Engineer: A binder here has to cover an oily helical surface and reach into a neighbouring patch of strands and loops, with lysine and arginine nearby. Which side chains suit that mixture? The target is a pyridoxamine 5'-phosphate oxidase N-terminal domain-containing protein from Chloroflexota.

Target sequence: MKFQEIGNPTYIALETFRKSGEGVVTPVWVTAENGKLYVWTLANSGKAKRIRNNGRVRIAISDARGNPKSEWVEARARVLSDPAEDQKQRERLAKKYGWQFHLFNLMGRFSRNQADHVVLEITEA

Starting nanobody: QVQLQESGGGLVQAGGSLRLSCAASGSIDSSTVTGWYRQAPGKQRELLASILRSGRANYADSVKDRFTISRDNAKNTVYLQINSLKPEDTAVYYCNSAKIYGEVIPPAYWGQGTQVTVSS

Backbone model:
């Protein structure tokens, strides 16, 4: 399965890798723009930390629990920490996910750590 | 797994109050958040308030002075008290429950809701 065949699905399973080589799979929301995929995640998340160390990732179309619905695709990811990129991703997420995104933000008020988010840019390997 | 039923709507004069109920028929765990929403004709559905099983609540700025969300865990019911009602509050009101799966929320099925009509 080619990277471009992922398209703009509701969820992807994102596999990121520890220094040991062990993969960690998490479900994520995703937006597509200009042949690239964008994921919004906490700046201090394990996936952001792992991608800063190793930009190799694998992705698959998935359900909300992270169960794959497609073959896995090799890809590259990098962390974008620019506030302008964060604002663009928030706008894309609001348009794509509507009430789910707004509930997610309101649920963030329950969090003890309201840490900033970063954007993961995912491209063809 | 959780089935939700909204009730308590009706016709009310401006300045009046209503208590909306959201009764659940399934189990609710600590990771579940229940939200109250409304949708006026021709408008997008808007989130008004949310509450955790613990009772911790949050409000949209537009309603924080007039609306109160609460829960009765023994009755498995979430309430929305809506006070000082204005004609602009006329809408169908919905409740929904969602589980936190890391940084995603699954899609939900919306029921028919409960109509609130505020006369001037």
């Amino acid at each position: 399965m080619k990277f471009q065949e992922i398209g703009n699905p509701t969820y992807i399973a994102l596999e990121t890798f520890r220094k040991s080589g062990e993969g960690v799979v998490t479900p994520v929301w995703v937006t597509a723009e200009n042949g690239k995929l964008y994921v919004w995640t906490l700046a201090n998340s394990g996936k952001a930390k792992r991608i800063r160390n190793n930009g190799r990732v694998r992705i698959a179309i998935s359900d909300a629990r992270g169960n794959p619905k497609s073959e896995w695709v090799e890809a590259r990811a990098r962390v974008l920490s620019d506030p302008a990129e964060d604002q663009k991703q928030r706008e894309r997420l609001a348009k794509k996910y509507g009430w789910q995104f707004h509930l997610f933000n309101l649920m963030g008020r329950f969090s003890r750590n309201q840490a900033d988010h970063v954007v993961l840019e995912i491209t063809e390997a | 797994q959780v089935q939700l039923q909204e009730s308590g709507g009706g016709l009310v004069q401006a300045g009046g109050s209503l208590r909306l109920s959201c009764a659940a028929s399934g189990s609710i765990d600590s990771s579940t958040v229940t939200g109250w929403y409304r949708q006026a004709p021709g408008k997008q559905r808007e989130l008004l308030a949310s509450i955790l099983r613990s009772g911790r609540a949050n409000y949209a700025d537009s309603v924080k002075d007039r609306f109160t969300i609460s829960r009765d865990n023994a009755k498995n019911t979430v309430y929305l008290q809506i006070n000082s009602l204005k004609p602009e509050d006329t809408a169908v009101y919905y409740c929904n429950s969602a589980k936190i799966y890391g940084e995603v929320i699954p899609p939900a099925y919306w029921g028919q809701g409960t109509q609130v009509t505020v006369s001037s």

Analyst: Every structure and outcome here is predicted by computer, not measured. Residues are numbered sequentially along each chain, not by an antibody scheme.

Engineer: The binder's Val104, in CDR3, nestles against target Tyr11, Pro27, Val28 and Trp29. Where does Val104Asp stand relative to the baseline, our starting design?

Analyst: Behind it in predicted binding, with no reliable pose. A carboxylate probably pays too much to shed its water among these largely nonpolar neighbours.

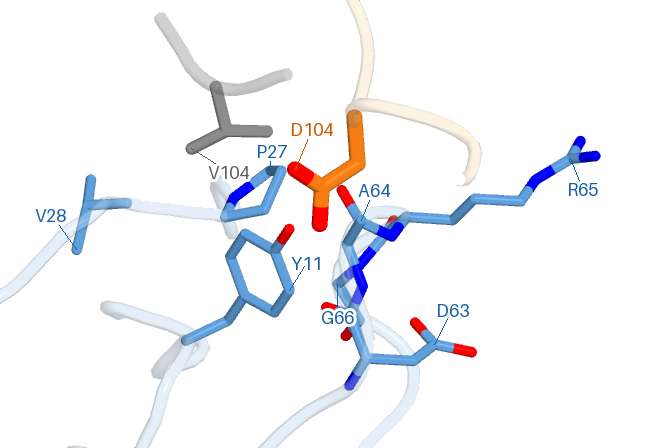
Val104Asp overlaid on the earlier pose near target Tyr11, Pro27 and Val28, with the old side chain gray, the new one orange and target residues blue. Each close-up shows one of several predicted models, with close polar atoms joined by dashes; a bond that most other predictions lack is treated as absent in the text.

Engineer: Ala57, in the binder's CDR2, only grazes target Phe110. Does the nanobody bind better with Ala57Ile?

Analyst: No, it is predicted to bind worse, and its placement becomes uncertain. So faint an original contact does little to explain why.

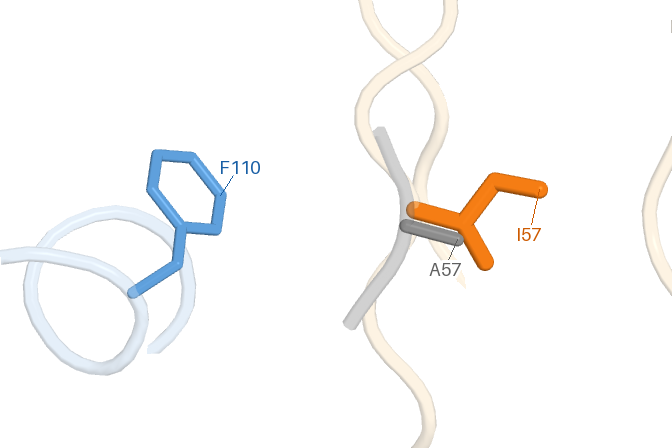
Ala57Ile beside target Phe110.

Engineer: The binder's CDR3 residue Ile100 rests against target Met107. Does Ile100Leu hurt or help?

Analyst: It hurts predicted binding, and no dependable pose emerges. Leucine is just as oily but branches farther from the backbone, so shape may matter here.

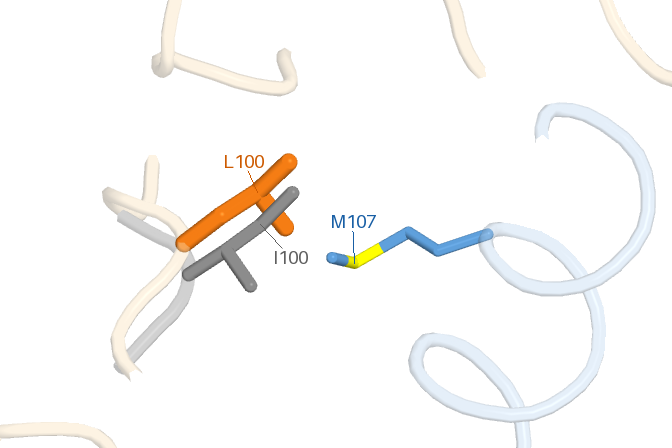
Ile100Leu overlaid on the earlier pose, with target Met107.

Engineer: Asn58, in the binder's CDR2, lies against target Leu106 and Phe110. How would you categorise Asn58Arg?

Analyst: As affinity-enhancing in the prediction, so this mutant becomes the baseline. Arginine keeps both contacts and adds target Met107. Its long hydrocarbon stem probably covers more of the helix while its charged tip can stay near water.

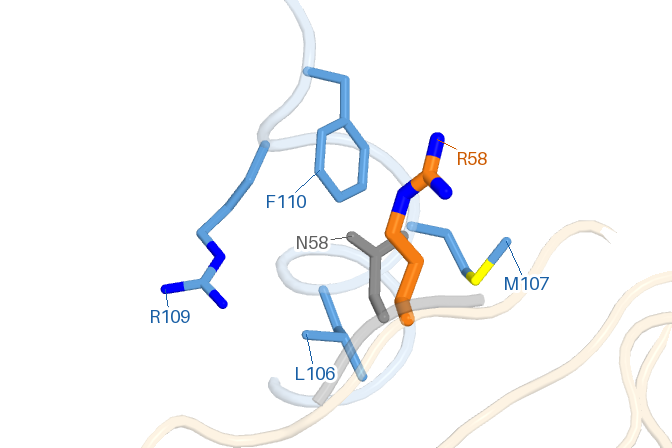
Asn58Arg with target Leu106, Met107, Arg109 and Phe110.

Engineer: The binder's Tyr101, in CDR3, leans on target Arg65 and hydrogen-bonds to it. What does Tyr101Phe do to the strength of the complex?

Analyst: It is predicted to weaken it greatly, leaving the pose in doubt. Only the hydroxyl is removed, so that polar group seems to matter in this baseline, though the bond to Arg65 need not be the whole explanation.

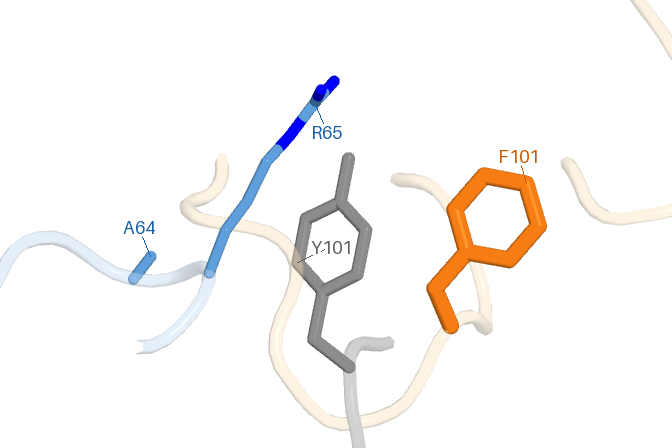
Tyr101Phe overlaid on the earlier pose, with target Ala64 and Arg65.

Engineer: Val33, in the binder's CDR1, touches target Leu103 and Met107. Does Val33Leu hurt binding?

Analyst: Yes, badly, according to the model, which finds no convincing arrangement. The longer side chain may crowd a space suited to a compact residue.

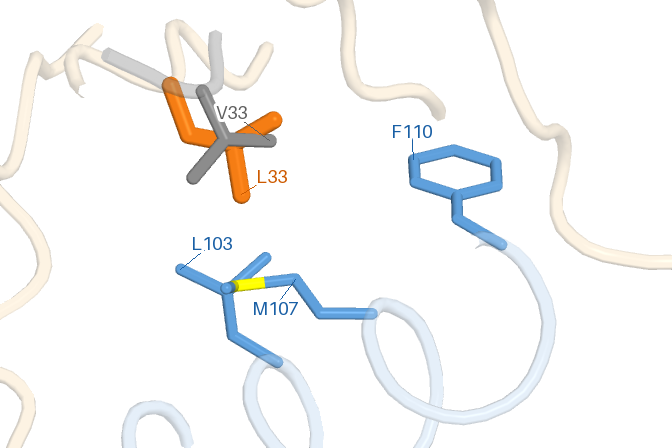
Val33Leu with target Leu103, Met107 and Phe110.

Engineer: The binder's Glu103, in CDR3, forms a salt bridge with target Lys47, hydrogen-bonds to Thr41 and the Leu42 backbone, and touches Phe104. Where does Glu103Tyr stand?

Analyst: Behind the baseline in predicted binding, without a trustworthy pose. A bulky neutral ring probably cannot replace a carboxylate that serves several polar partners at once.

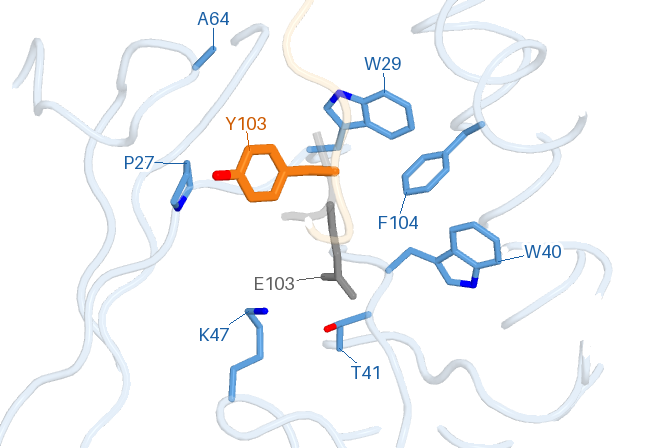
Glu103Tyr near target Trp40, Thr41, Lys47 and Phe104.

Engineer: With Arg58 in place, the binder's Ile100 contacts target Phe104 as well as Met107. Is binding better with Ile100Leu in this background?

Analyst: No, the prediction is again worse, with the pose unresolved. The repeat supports a preference for isoleucine's shape.

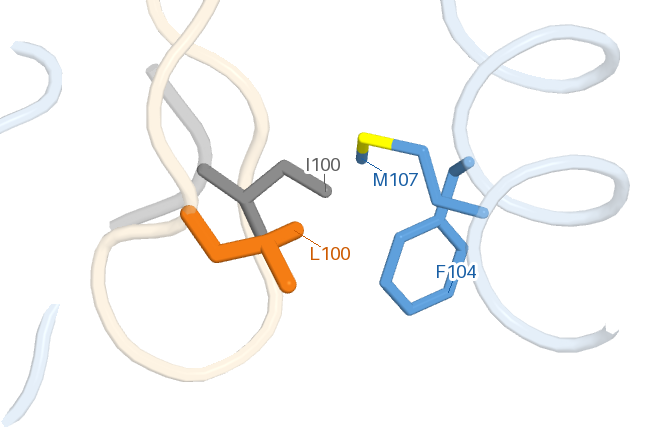
Ile100Leu with target Phe104 and Met107.

Engineer: Pro107, in the binder's CDR3, sits against target Tyr11. Does Pro107Ile help or hurt?

Analyst: It hurts modelled binding, and the nanobody has no clear placement. Proline restricts the backbone, so it may hold the loop in a shape that isoleucine cannot maintain.

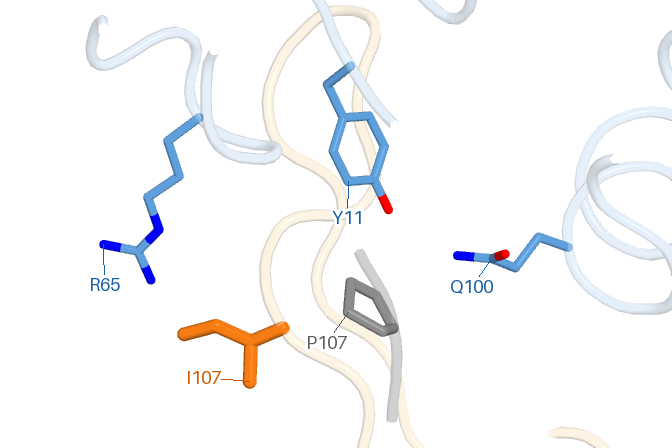
Pro107Ile overlaid on the earlier pose, with target Tyr11, Arg65 and Gln100.

Engineer: The binder's Tyr59, in CDR2, now just brushes target Leu106 and Arg109. Which category fits Tyr59Asn?

Analyst: Affinity-neutral, as predicted, so the baseline stays. Asparagine still skims Leu106, while binder Val33 loses contact with target Leu103. The ring apparently contributes little at this edge.

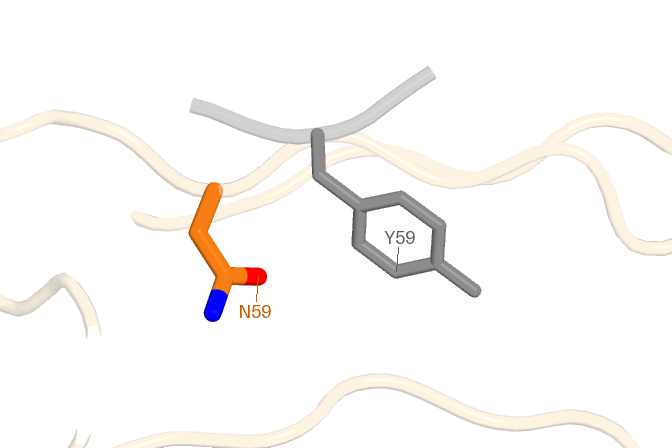
Tyr59Asn, with no target residue close enough to be drawn.

Engineer: Ala108, in the binder's CDR3, meets target Trp99. What does Ala108Tyr do to the complex?

Analyst: It sharply weakens it in the prediction, and no credible pose remains. The binder's framework residues Tyr37 and Trp110 already flank that tryptophan, so there is probably no room for another ring.

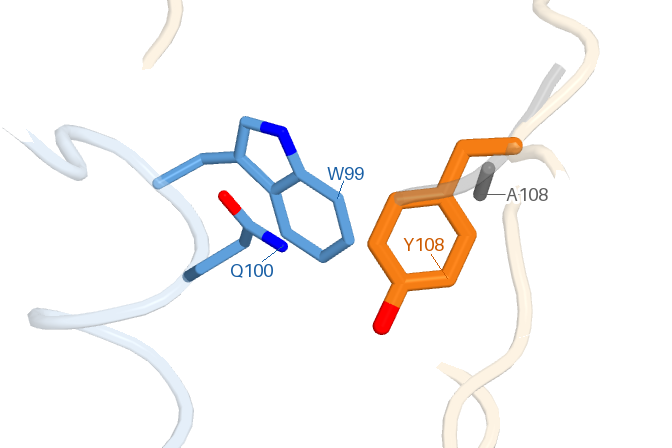
Ala108Tyr overlaid on the earlier pose, with target Trp99 and Gln100.

Engineer: The binder's Val104 now touches target Ala64 along with Tyr11, Pro27, Val28 and Trp29. Does Val104Ile hurt?

Analyst: Yes, predicted binding falls and the pose is unreliable. With both aspartate and a slightly larger hydrophobe faring worse, this pocket seems to select for size as well as nonpolar character.

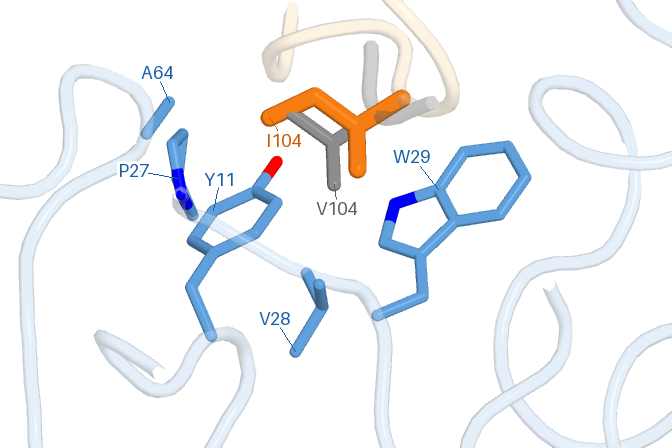
Val104Ile among target Tyr11, Pro27, Val28, Trp29 and Ala64.

Engineer: Gly102, in the binder's CDR3, makes only glancing contact with target Phe104. How does Gly102Ala compare with the baseline?

Analyst: It falls far behind in predicted binding, with no settled pose. The contacts do not explain such a large effect from one methyl group.

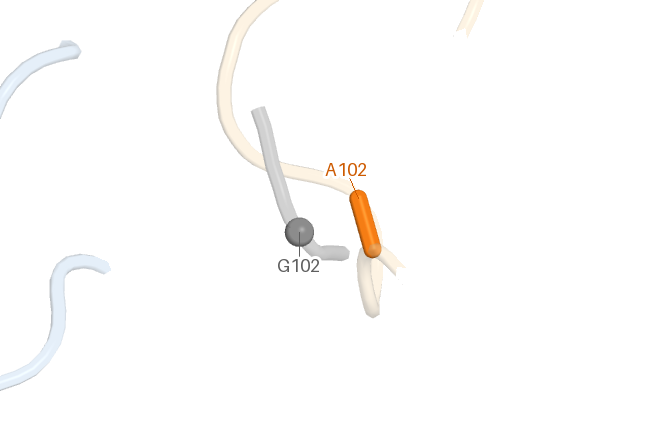
Gly102Ala, with no target residue near enough to be shown.

Engineer: Ser50, in the binder's CDR2, sits at the fringe of target Leu103, Leu106 and Met107. Is binding better with Ser50Ile?

Analyst: Yes, it is predicted to be far better, and this mutant is the new baseline, retaining Arg58. Isoleucine presses against those residues and reaches target Phe110 too. It probably fills a greasy hollow that the small, polar serine leaves mostly empty.

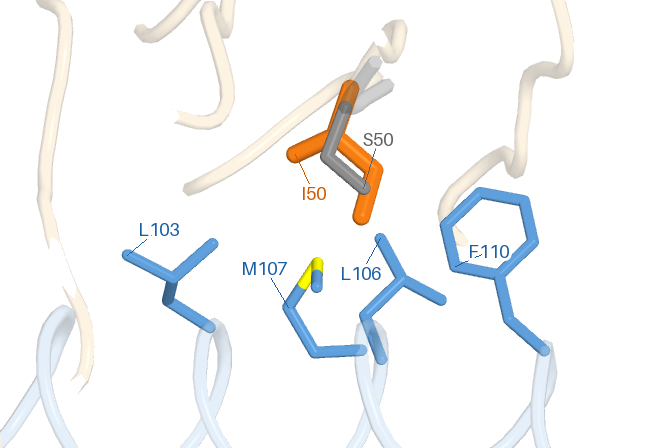
Ser50Ile with target Leu103, Leu106, Met107 and Phe110.

Engineer: In this baseline, the binder's Val33 rests on target Met107. Does Val33Thr hurt or help?

Analyst: Neither, in the prediction, so valine stays. Threonine keeps that contact. Elsewhere, binder Pro106 gains target Ala64, while binder Leu52 loses Met107 and binder Asp61 loses its salt bridge with target Arg109. Threonine shares valine's compact branched shape and leucine does not, suggesting that shape outweighs polarity here.

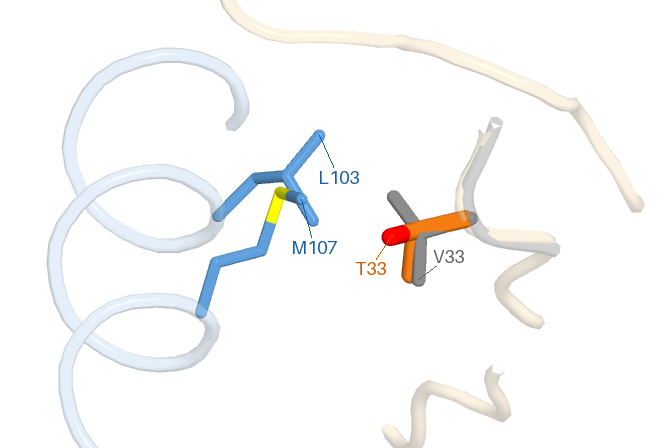
Val33Thr with target Leu103 and Met107.

Engineer: Arg56, in the binder's CDR2, lies along target Phe110. How do you classify Arg56Tyr?

Analyst: As affinity-reducing in the model. Tyrosine still touches Phe110, and binder Pro106 gains target Ala64, so the contacts do not account for the decline. Pairing aromatic rings is no guarantee of improvement.

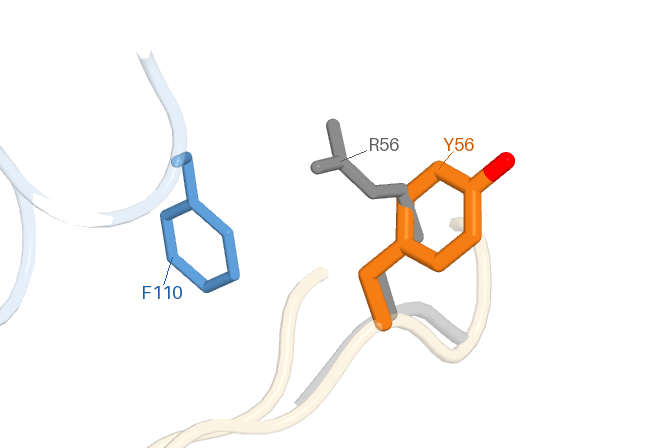
Arg56Tyr beside target Phe110.

Engineer: The binder's Gly102 is still scarcely in touch with target Phe104. What does Gly102Gln do to the complex?

Analyst: It strengthens the predicted complex and joins Ile50 and Arg58 in the baseline. Glutamine reaches target Thr26 and Pro27. Binder Tyr101 gains Pro27 but loses its hydrogen bond to Arg65, so that bond is apparently dispensable here. Binder Pro106 gains target Ala64, and binder Leu52 loses Met107. Glutamine may reach a strand that alanine cannot, although the alanine mutant also lacked Ile50, which clouds the comparison.

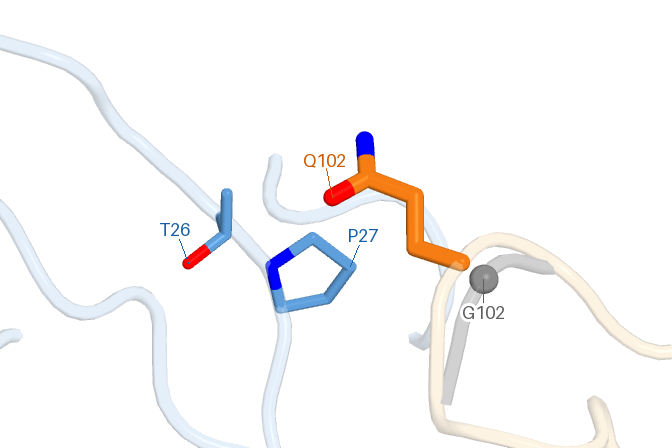
Gly102Gln with target Thr26 and Pro27.

Engineer: The binder's Tyr101 now lies against target Pro27 and Arg65. Does Tyr101Arg hurt binding?

Analyst: Yes, it is predicted to hurt. Arginine finds no lasting contact, perhaps because Arg65 repels it. Binder Val104 gains target Ala64, but Ile100 loses target Phe104, Gln102 loses Pro27, and Glu103 loses its hydrogen bond to Thr41. Since phenylalanine also fares poorly, tyrosine's combination of ring and hydroxyl may help seat the loop.

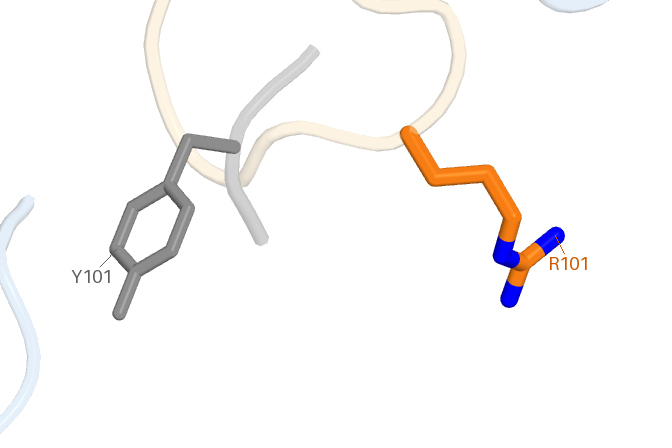
Tyr101Arg with the old binder overlaid on the new pose and no target residue close enough to be drawn.

Engineer: Which design comes out best overall?

Analyst: Ser50Ile/Asn58Arg/Gly102Gln, which is predicted to bind far better than the start and has a confidently modelled interface.

Final sequence: QVQLQESGGGLVQAGGSLRLSCAASGSIDSSTVTGWYRQAPGKQRELLAIILRSGRARYADSVKDRFTISRDNAKNTVYLQINSLKPEDTAVYYCNSAKIYQEVIPPAYWGQGTQVTVSS

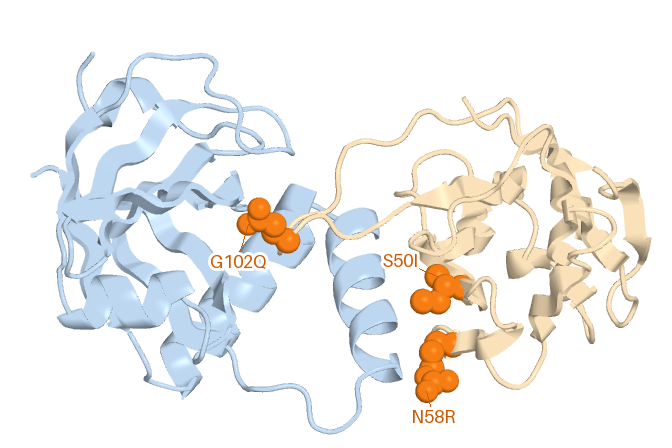
The whole final complex, with the target pale blue, the binder pale orange and the side chains at Ser50Ile/Asn58Arg/Gly102Gln as orange spheres.

Engineer: So what does this target want from a binder?

Analyst: The predictions favor close nonpolar coverage of target Leu103, Leu106, Met107 and Phe110. On the binder, that means isoleucine at 50 and 100, compact valine or threonine at 33, and arginine at 56 and 58. In the final model, Arg58 also hydrogen-bonds to the backbone of target Arg109, which forms a salt bridge with binder Asp61. Binder position 59 seems more forgiving.

In CDR3, they favor Tyr101, Gln102 reaching the target strand, Glu103 paired with target Lys47, Val104 in its snug pocket, Pro107 against target Tyr11, and small Ala108 beside target Trp99. Binder Ile105 and Pro106 add backbone hydrogen bonds, though neither is varied here.

They disfavor extra bulk at binder positions 33, 57, 104 and 108, charge in the Val104 pocket, alanine at 102, and replacing Glu103 or Tyr101. Even conservative substitutions can be costly where the fit is already close, while the largest predicted gain comes from extending a small side chain toward an oily surface.